# Designing a minibinder against a NifU family protein

The target is a SUF system NifU family Fe-S cluster assembly protein from Chloroflexota.

Target sequence: MSGLNDLYQEILLEHNSKPRNFRVVEPHTHYKEGFNPLCGDRILLYMDVKDDVVVDIGFQGSGCAISRASTSMLTETIMGQKIEDINQVFEEVHKMLTEPGAELDVNLLGDLEMLSGVTDFPVRIKCAMLSWHTLKSLIDNSSEPVSTE

Starting binder sequence: SVRAFVRTVEGLHDLLFKKVRDPKQRDTLERTYRVFMMLKSKFEKGEFTAAHLKRLRMVYQIFMDLLALQ

Predicted starting complex, target first:
Amino acid sequence: MSGLNDLYQEILLEHNSKPRNFRVVEPHTHYKEGFNPLCGDRILLYMDVKDDVVVDIGFQGSGCAISRASTSMLTETIMGQKIEDINQVFEEVHKMLTEPGAELDVNLLGDLEMLSGVTDFPVRIKCAMLSWHTLKSLIDNSSEPVSTE
Amino acid sequence: SVRAFVRTVEGLHDLLFKKVRDPKQRDTLERTYRVFMMLKSKFEKGEFTAAHLKRLRMVYQIFMDLLALQ
Repeated sequence: MSGLNDLYQEILLEHNSKPRNFRVVEPHTHYKEGFNPLCGDRILLYMDVKDDVVVDIGFQGSGCAISRASTSMLTETIMGQKIEDINQVFEEVHKMLTEPGAELDVNLLGDLEMLSGVTDFPVRIKCAMLSWHTLKSLIDNSSEPVSTE
Repeated sequence: SVRAFVRTVEGLHDLLFKKVRDPKQRDTLERTYRVFMMLKSKFEKGEFTAAHLKRLRMVYQIFMDLLALQ
């Protein structure tokens, strides 16, 4: 059904043109830069964590439509989550984007399922994953920028 | 009204849930319904935009196409 692919694309295009939480967060307890040298995508991810809960999250940066849409959806999903739950979300997104035919926990993914449309374009998977790798590094409290090379 | 349209799309899903048997059509039904649930949540929170209405019309059309195949 081509209509479902069009619907996923429409959702991704809207997240690119009107990204959620596209702002600096002050104060922030966590900050990380991610960079994809193949396409030049660059994101800056800011998080305010209190009692192991993400009480605020935002991002800045420049890049392709896919990386911006993915980061927008990431911030919506992660807002209000416990840090320990974020690892499970990351693993499920990683599985969805990198393991064809894998059985997915759609309740854990929620709206993130819309990102699955990028799997039709394997070269775009790195664009979609940049923010998620940056998030993973950020919650591991690393100060070094993340690169997808 | 948007509320009436949301109810219409939900009722259409309930009908299709009982009728659709083909595995590919069932997969389409389930994946499209998950988008509907996101849209319904936005509506219930008072966060429903023109873009959400466009998506709801797309969901409706997918459901109508599925119904026509039964």

All structures and outcomes here are computed predictions, not measurements, and real binding may differ.

## Round 1: M38→R and R55→Q

The binder's M38, in helix 2, rests against target D111. Its R55, in helix 3, touches target L7 and I11 and forms a salt bridge with E14. Are M38→R and R55→Q together predicted to strengthen or weaken binding?

They are predicted to weaken it greatly, leaving no reliable bound pose. Losing the bridge to E14 is a plausible cause, though either substitution could be responsible. The starting sequence remains the working design.

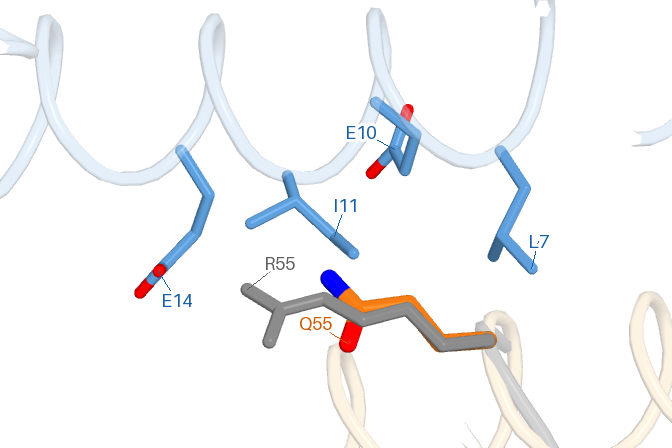
R55→Q overlaid on the earlier pose near target L7, E10, I11 and E14, with the old side chain gray, the new one orange and target residues blue. Throughout, dashed lines are the polar contacts of just the one model drawn; the text follows the consensus of the predictions, so the two can differ.

## Round 2: R34→E and I62→R

In helix 2, binder R34 touches target V106 and forms a salt bridge with E113. In helix 3, binder I62 lies against target G3 and L7. Would the variant with R34→E and I62→R bind more weakly than the working design, or more strongly?

Far more weakly, by prediction, and both are discarded. No dependable pose emerges, perhaps because glutamate repels E113 while arginine brings charge into a nonpolar contact.

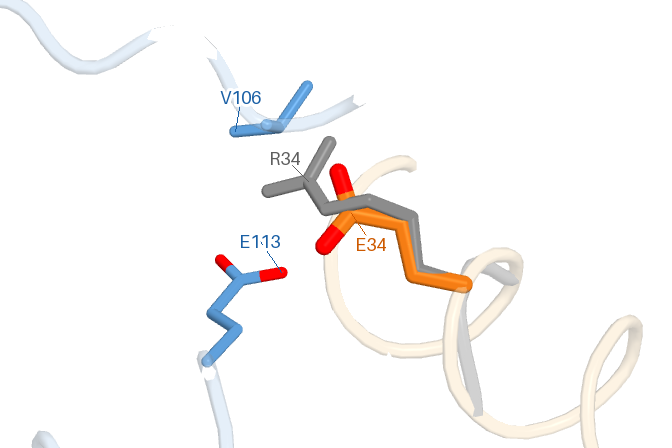
R34→E overlaid on the earlier pose, beside target V106 and E113.

## Round 3: M58→K and I62→W

Binder M58, in helix 3, lies along target D6, L7 and E10, a turn from where I62 meets target G3 and L7. Is binding impaired by M58→K with I62→W?

Yes, predicted binding is severely impaired, and neither is kept. The binder's placement becomes uncertain. Lysine may be too polar to cover L7, and tryptophan too bulky beside G3.

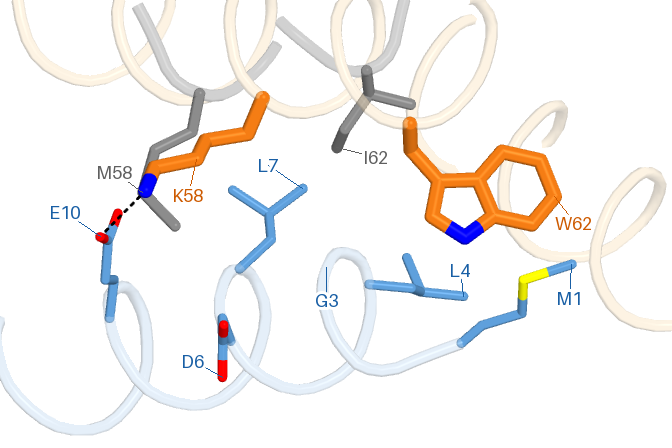
M58→K and I62→W among target G3, L4, D6, L7 and E10.

## Round 4: R31→K

Binder R31, in helix 2, leans on target L4. Which way does affinity move with R31→K?

Predicted affinity moves upward, and K31 enters the working design. Lysine still touches L4 and keeps the positive charge, so the contacts do not explain the gain. Its slimmer tip may simply fit more easily.

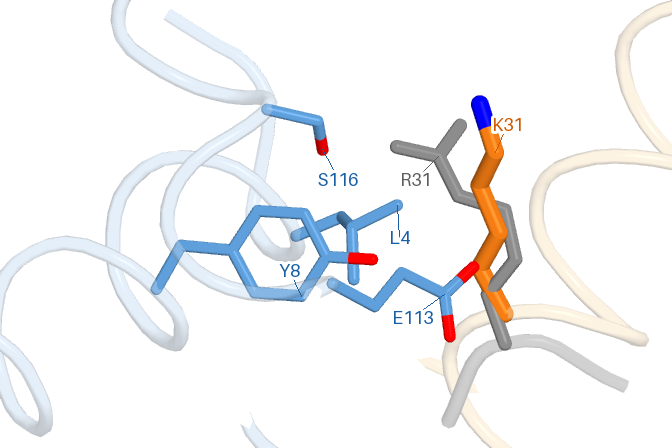
R31→K with target L4, Y8, E113 and S116.

## Round 5: T28→I and M38→R

In the binder's helix 2, T28 only grazes target L4, while M38 now rests on target D111 and M114. Do T28→I and M38→R leave binding intact?

Yes, and they are predicted to improve it, so both are carried forward. I28 makes no lasting contact. R38 lies against target G110 and D111, hydrogen-bonds to the G110 backbone and forms salt bridges with D111 and E113. A positive charge plausibly suits this acidic patch, though its contribution is not isolated. Elsewhere, binder R55 now sits near the similarly charged target R20. That R38 is tolerated here points toward R55→Q as the trouble in round 1.

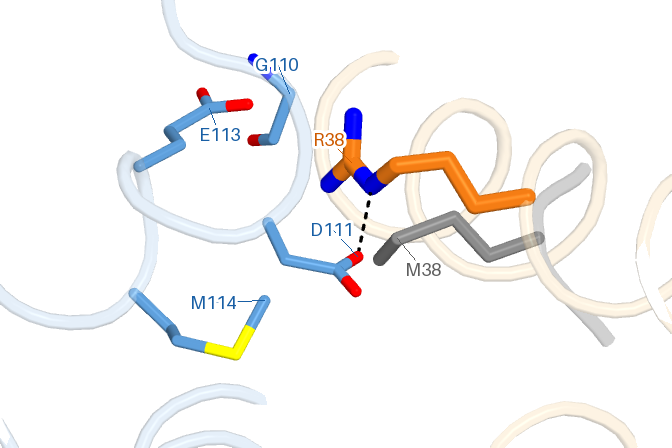
M38→R with target G110, D111, E113 and M114.

## Round 6: K31→P and R34→H

Binder K31 touches target L4, and binder R34 meets target V106 and pairs with E113. Which binds more strongly, the variant with K31→P and R34→H or the working design?

The working design, by a wide predicted margin, so it stays. The variant has no trustworthy pose. Proline probably disturbs helix 2, and histidine, shorter and mostly neutral, is unlikely to maintain the salt bridge.

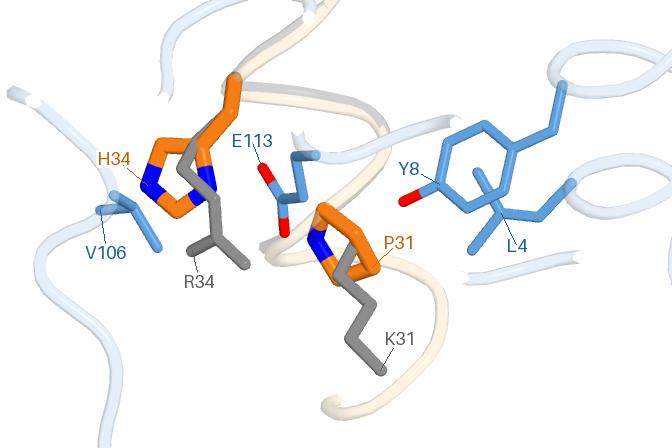
K31→P and R34→H overlaid on the earlier pose, near target L4, Y8, V106 and E113.

## Round 7: K31→S and R38→M

Binder K31 covers target L4, while binder R38 engages target G110, D111 and E113. Are K31→S and R38→M predicted to strengthen or weaken binding?

They are predicted to weaken it sharply and are dropped. The complex cannot be modelled reliably. Methionine gives up the salt bridges, but earlier designs docked with M38, which suggests that serine's short reach toward L4 also matters.

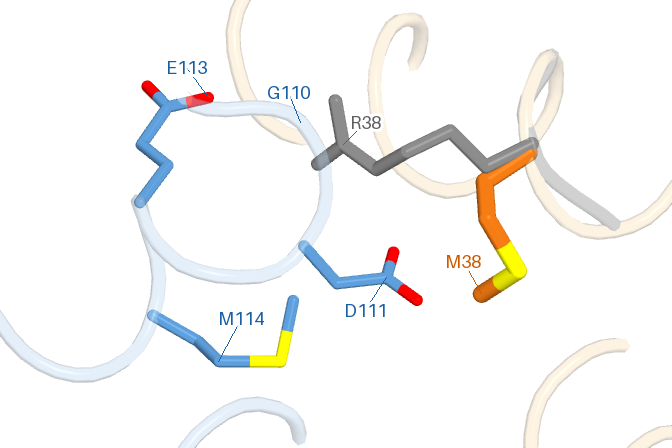
R38→M overlaid on the earlier pose, beside target G110, D111, E113 and M114.

## Round 8: V20→I and R55→Q

Binder V20 sits in a loop with no persistent target contact. Binder R55 lies over target L7 and I11 and pairs with E14, close to target R20. Would V20→I with R55→Q make binding weaker or stronger?

Much weaker, the prediction suggests, so the working design is unchanged. No clear pose remains. Glutamine would relieve any repulsion from R20, but losing the attraction to E14 probably costs more.

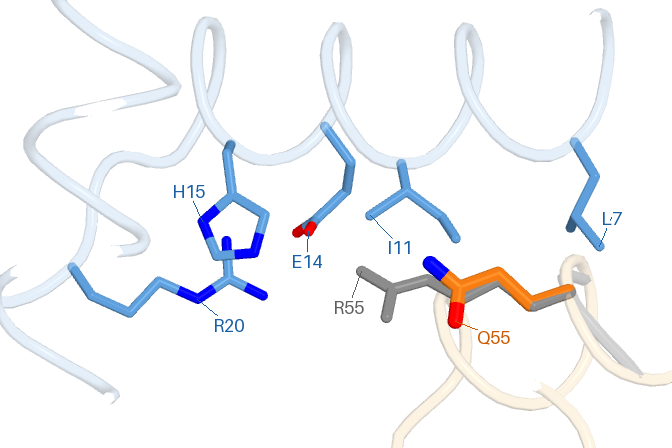
R55→Q overlaid on the earlier pose, among target L7, I11, E14, H15 and R20.

## Round 9: I28→K and K54→A

Binder I28 has no stable partner on the target, whereas K54, in helix 3, forms a salt bridge with target E10. Is binding impaired by I28→K with K54→A?

Yes, predicted binding is impaired, and the pair is set aside. K28 merely brushes target L4, and A54 has no regular contact with the target. The lost pairing with E10 seems the likelier cause.

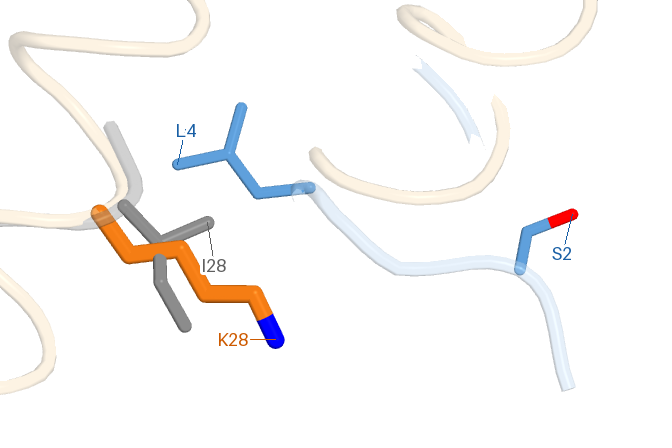
I28→K near target S2 and L4.

## Round 10: A51→Y and M58→L

In the binder's helix 3, A51 touches target E14, and M58 spans target D6, L7 and E10. In which direction does affinity move with A51→Y and M58→L?

Computed affinity moves downward, so neither is adopted. Y51 reaches target E14 and K18 and hydrogen-bonds to S17, while L58 keeps L7 and E10 but loses D6. Binder V59 now meets L7, and binder R55 is no longer near target R20. Added contacts evidently do not guarantee improvement: branched leucine may fit less well than flexible methionine, or tyrosine may shift the helix.

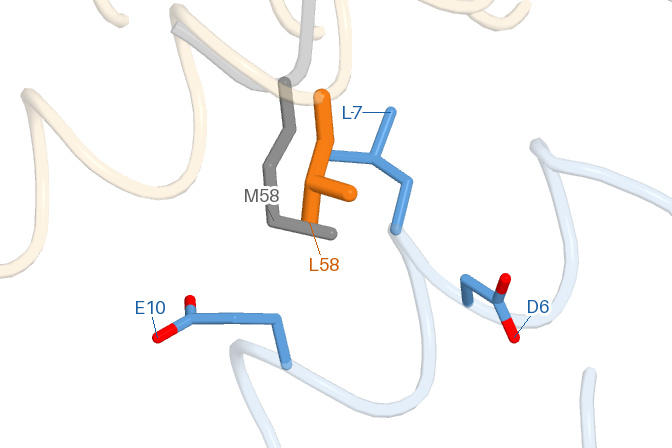
M58→L with target D6, L7 and E10.

## Round 11: R38→H

Binder R38 hydrogen-bonds to the backbone of target G110 and forms salt bridges with D111 and E113. Does R38→H leave binding intact?

No, it impairs predicted binding, and the working design keeps R38. Histidine touches and hydrogen-bonds to D111, but the G110 contact and salt bridges disappear. The ring may take up room without offering enough attraction in return.

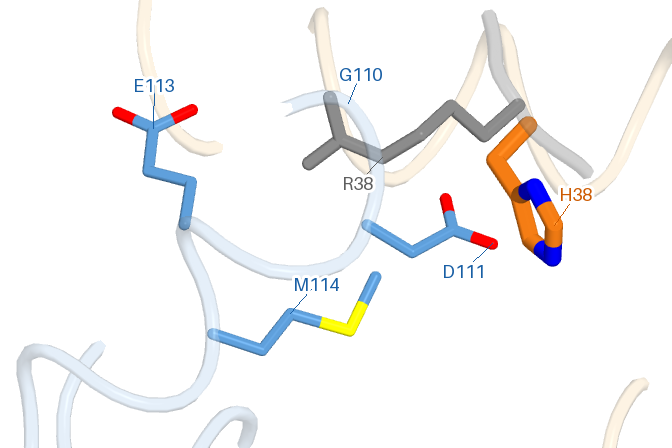
R38→H beside target G110, D111, E113 and M114.

## Round 12: R38→S and M64→I

Binder R38 again starts out engaging target G110, D111 and E113, while M64, in helix 3, makes no consistent target contact. Which binds more strongly, the variant with R38→S and M64→I or the working design?

The variant appears stronger in the prediction and becomes the working design. S38 hydrogen-bonds to D111, and I64 has no settled target contact. The contacts do not explain the gain, since histidine also bonds to D111. Serine may do so with less crowding, or isoleucine may help the binder's own packing.

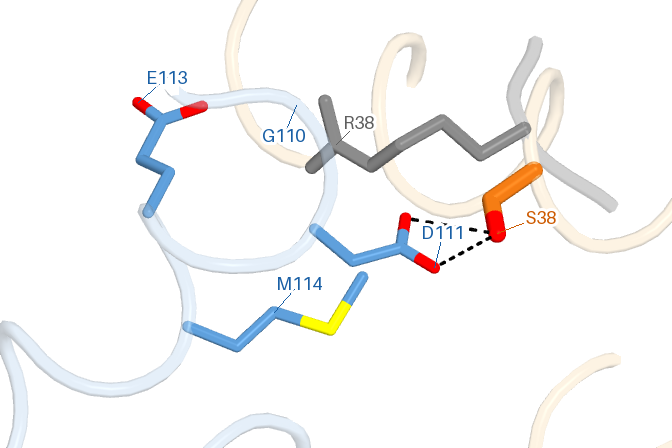
R38→S beside target G110, D111, E113 and M114.

## Round 13: T32→S and R55→Q

Binder T32, in helix 2, skims target L4. Binder R55 still covers target L7 and I11 and pairs with E14, near R20. Are T32→S and R55→Q expected to strengthen or weaken binding?

They are expected to weaken it drastically, and both are rejected. There is no convincing pose. R55→Q has now fared alike with three different companions, which suggests that arginine's reach and charge matter here.

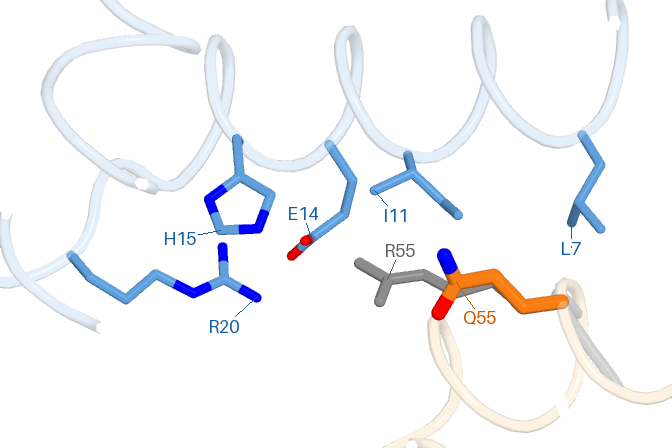
R55→Q overlaid on the earlier pose, with target L7, I11, E14, H15 and R20.

## Round 14: K54→Y and I62→S

Binder K54 pairs with target E10, and binder I62 sits against target G3 and L7. Would the variant with K54→Y and I62→S bind more weakly or more strongly than the working design?

Far more weakly, as modelled, so it is abandoned. Its placement is unreliable. Tyrosine cannot form the salt bridge, and small, polar serine probably leaves L7 poorly covered.

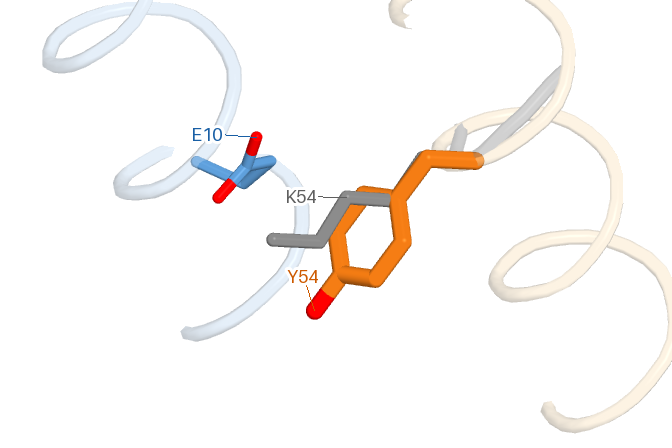
K54→Y overlaid on the earlier pose, next to target E10.

## Round 15: K31→E and R34→Y

Binder K31 contacts target L4, and binder R34 contacts target V106 and E113. Is binding impaired by K31→E with R34→Y?

Yes, predicted binding is badly impaired, and the working design stands. No credible pose is found. The pair replaces positive charge with negative on helix 2, which probably suits the region around E113 poorly.

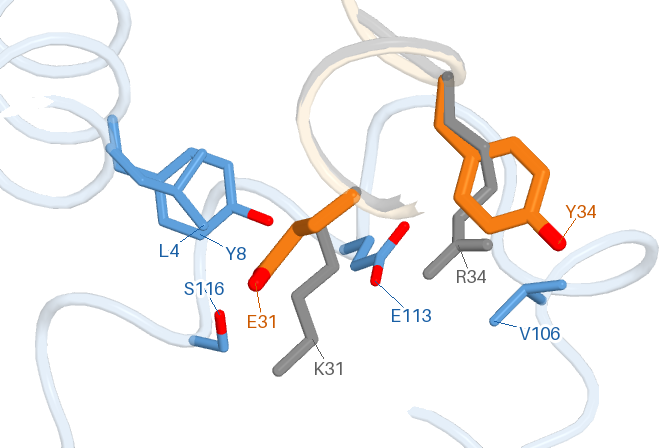
K31→E and R34→Y overlaid on the earlier pose, near target L4, Y8, V106 and E113.

## Round 16: R34→V and K54→R

Binder R34 touches target V106 and bridges to E113, while binder K54 bridges to target E10. Which way does affinity move with R34→V and K54→R?

Predicted affinity moves steeply downward, and neither is retained. The bound arrangement is uncertain. Arginine preserves the charge at 54, so suspicion falls mainly on valine, which cannot pair with E113.

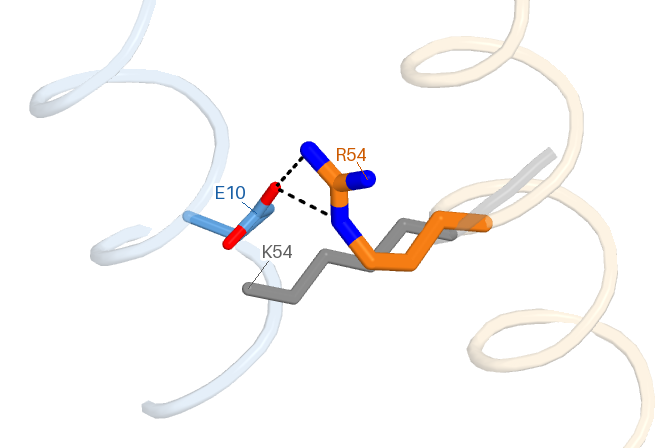
K54→R next to target E10.

## The final design

The best design overall comes from round 12 and carries T28→I, R31→K, M38→S and M64→I relative to the start. It is predicted to bind far better than the starting binder, with a confidently modelled interface in which binder I28 touches target M1.

Final sequence: SVRAFVRTVEGLHDLLFKKVRDPKQRDILEKTYRVFMSLKSKFEKGEFTAAHLKRLRMVYQIFIDLLALQ

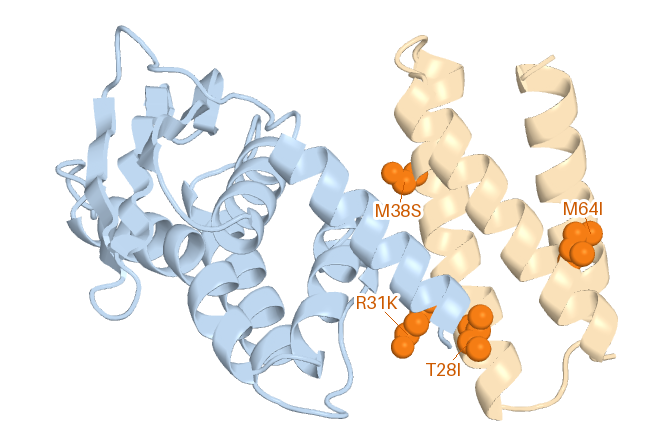
The whole final complex, with the target pale blue, the binder pale orange and side chains that differ from the start as orange spheres.

## What this target wants from a binder

The predictions favor a nonpolar center around target L7, covered by binder V35, M58 and I62. V35 is never varied, and no variant that changes the methionine or isoleucine does as well.

Around this center, they favor long, positive binder side chains facing target glutamates: R34 with E113, K54 with E10 and R55 with E14. These positions, like 58 and 62, change only alongside others, so their individual importance is inferred.

Single substitutions support lysine over arginine at binder position 31, against target L4, and arginine over histidine at 38. Serine at 38, hydrogen-bonded to target D111, does better still when accompanied by I64, so charge there seems optional.

The predictions argue against removing or reversing the charges at 31, 34, 54 and 55, placing proline in helix 2, and introducing polar or oversized side chains over target L7.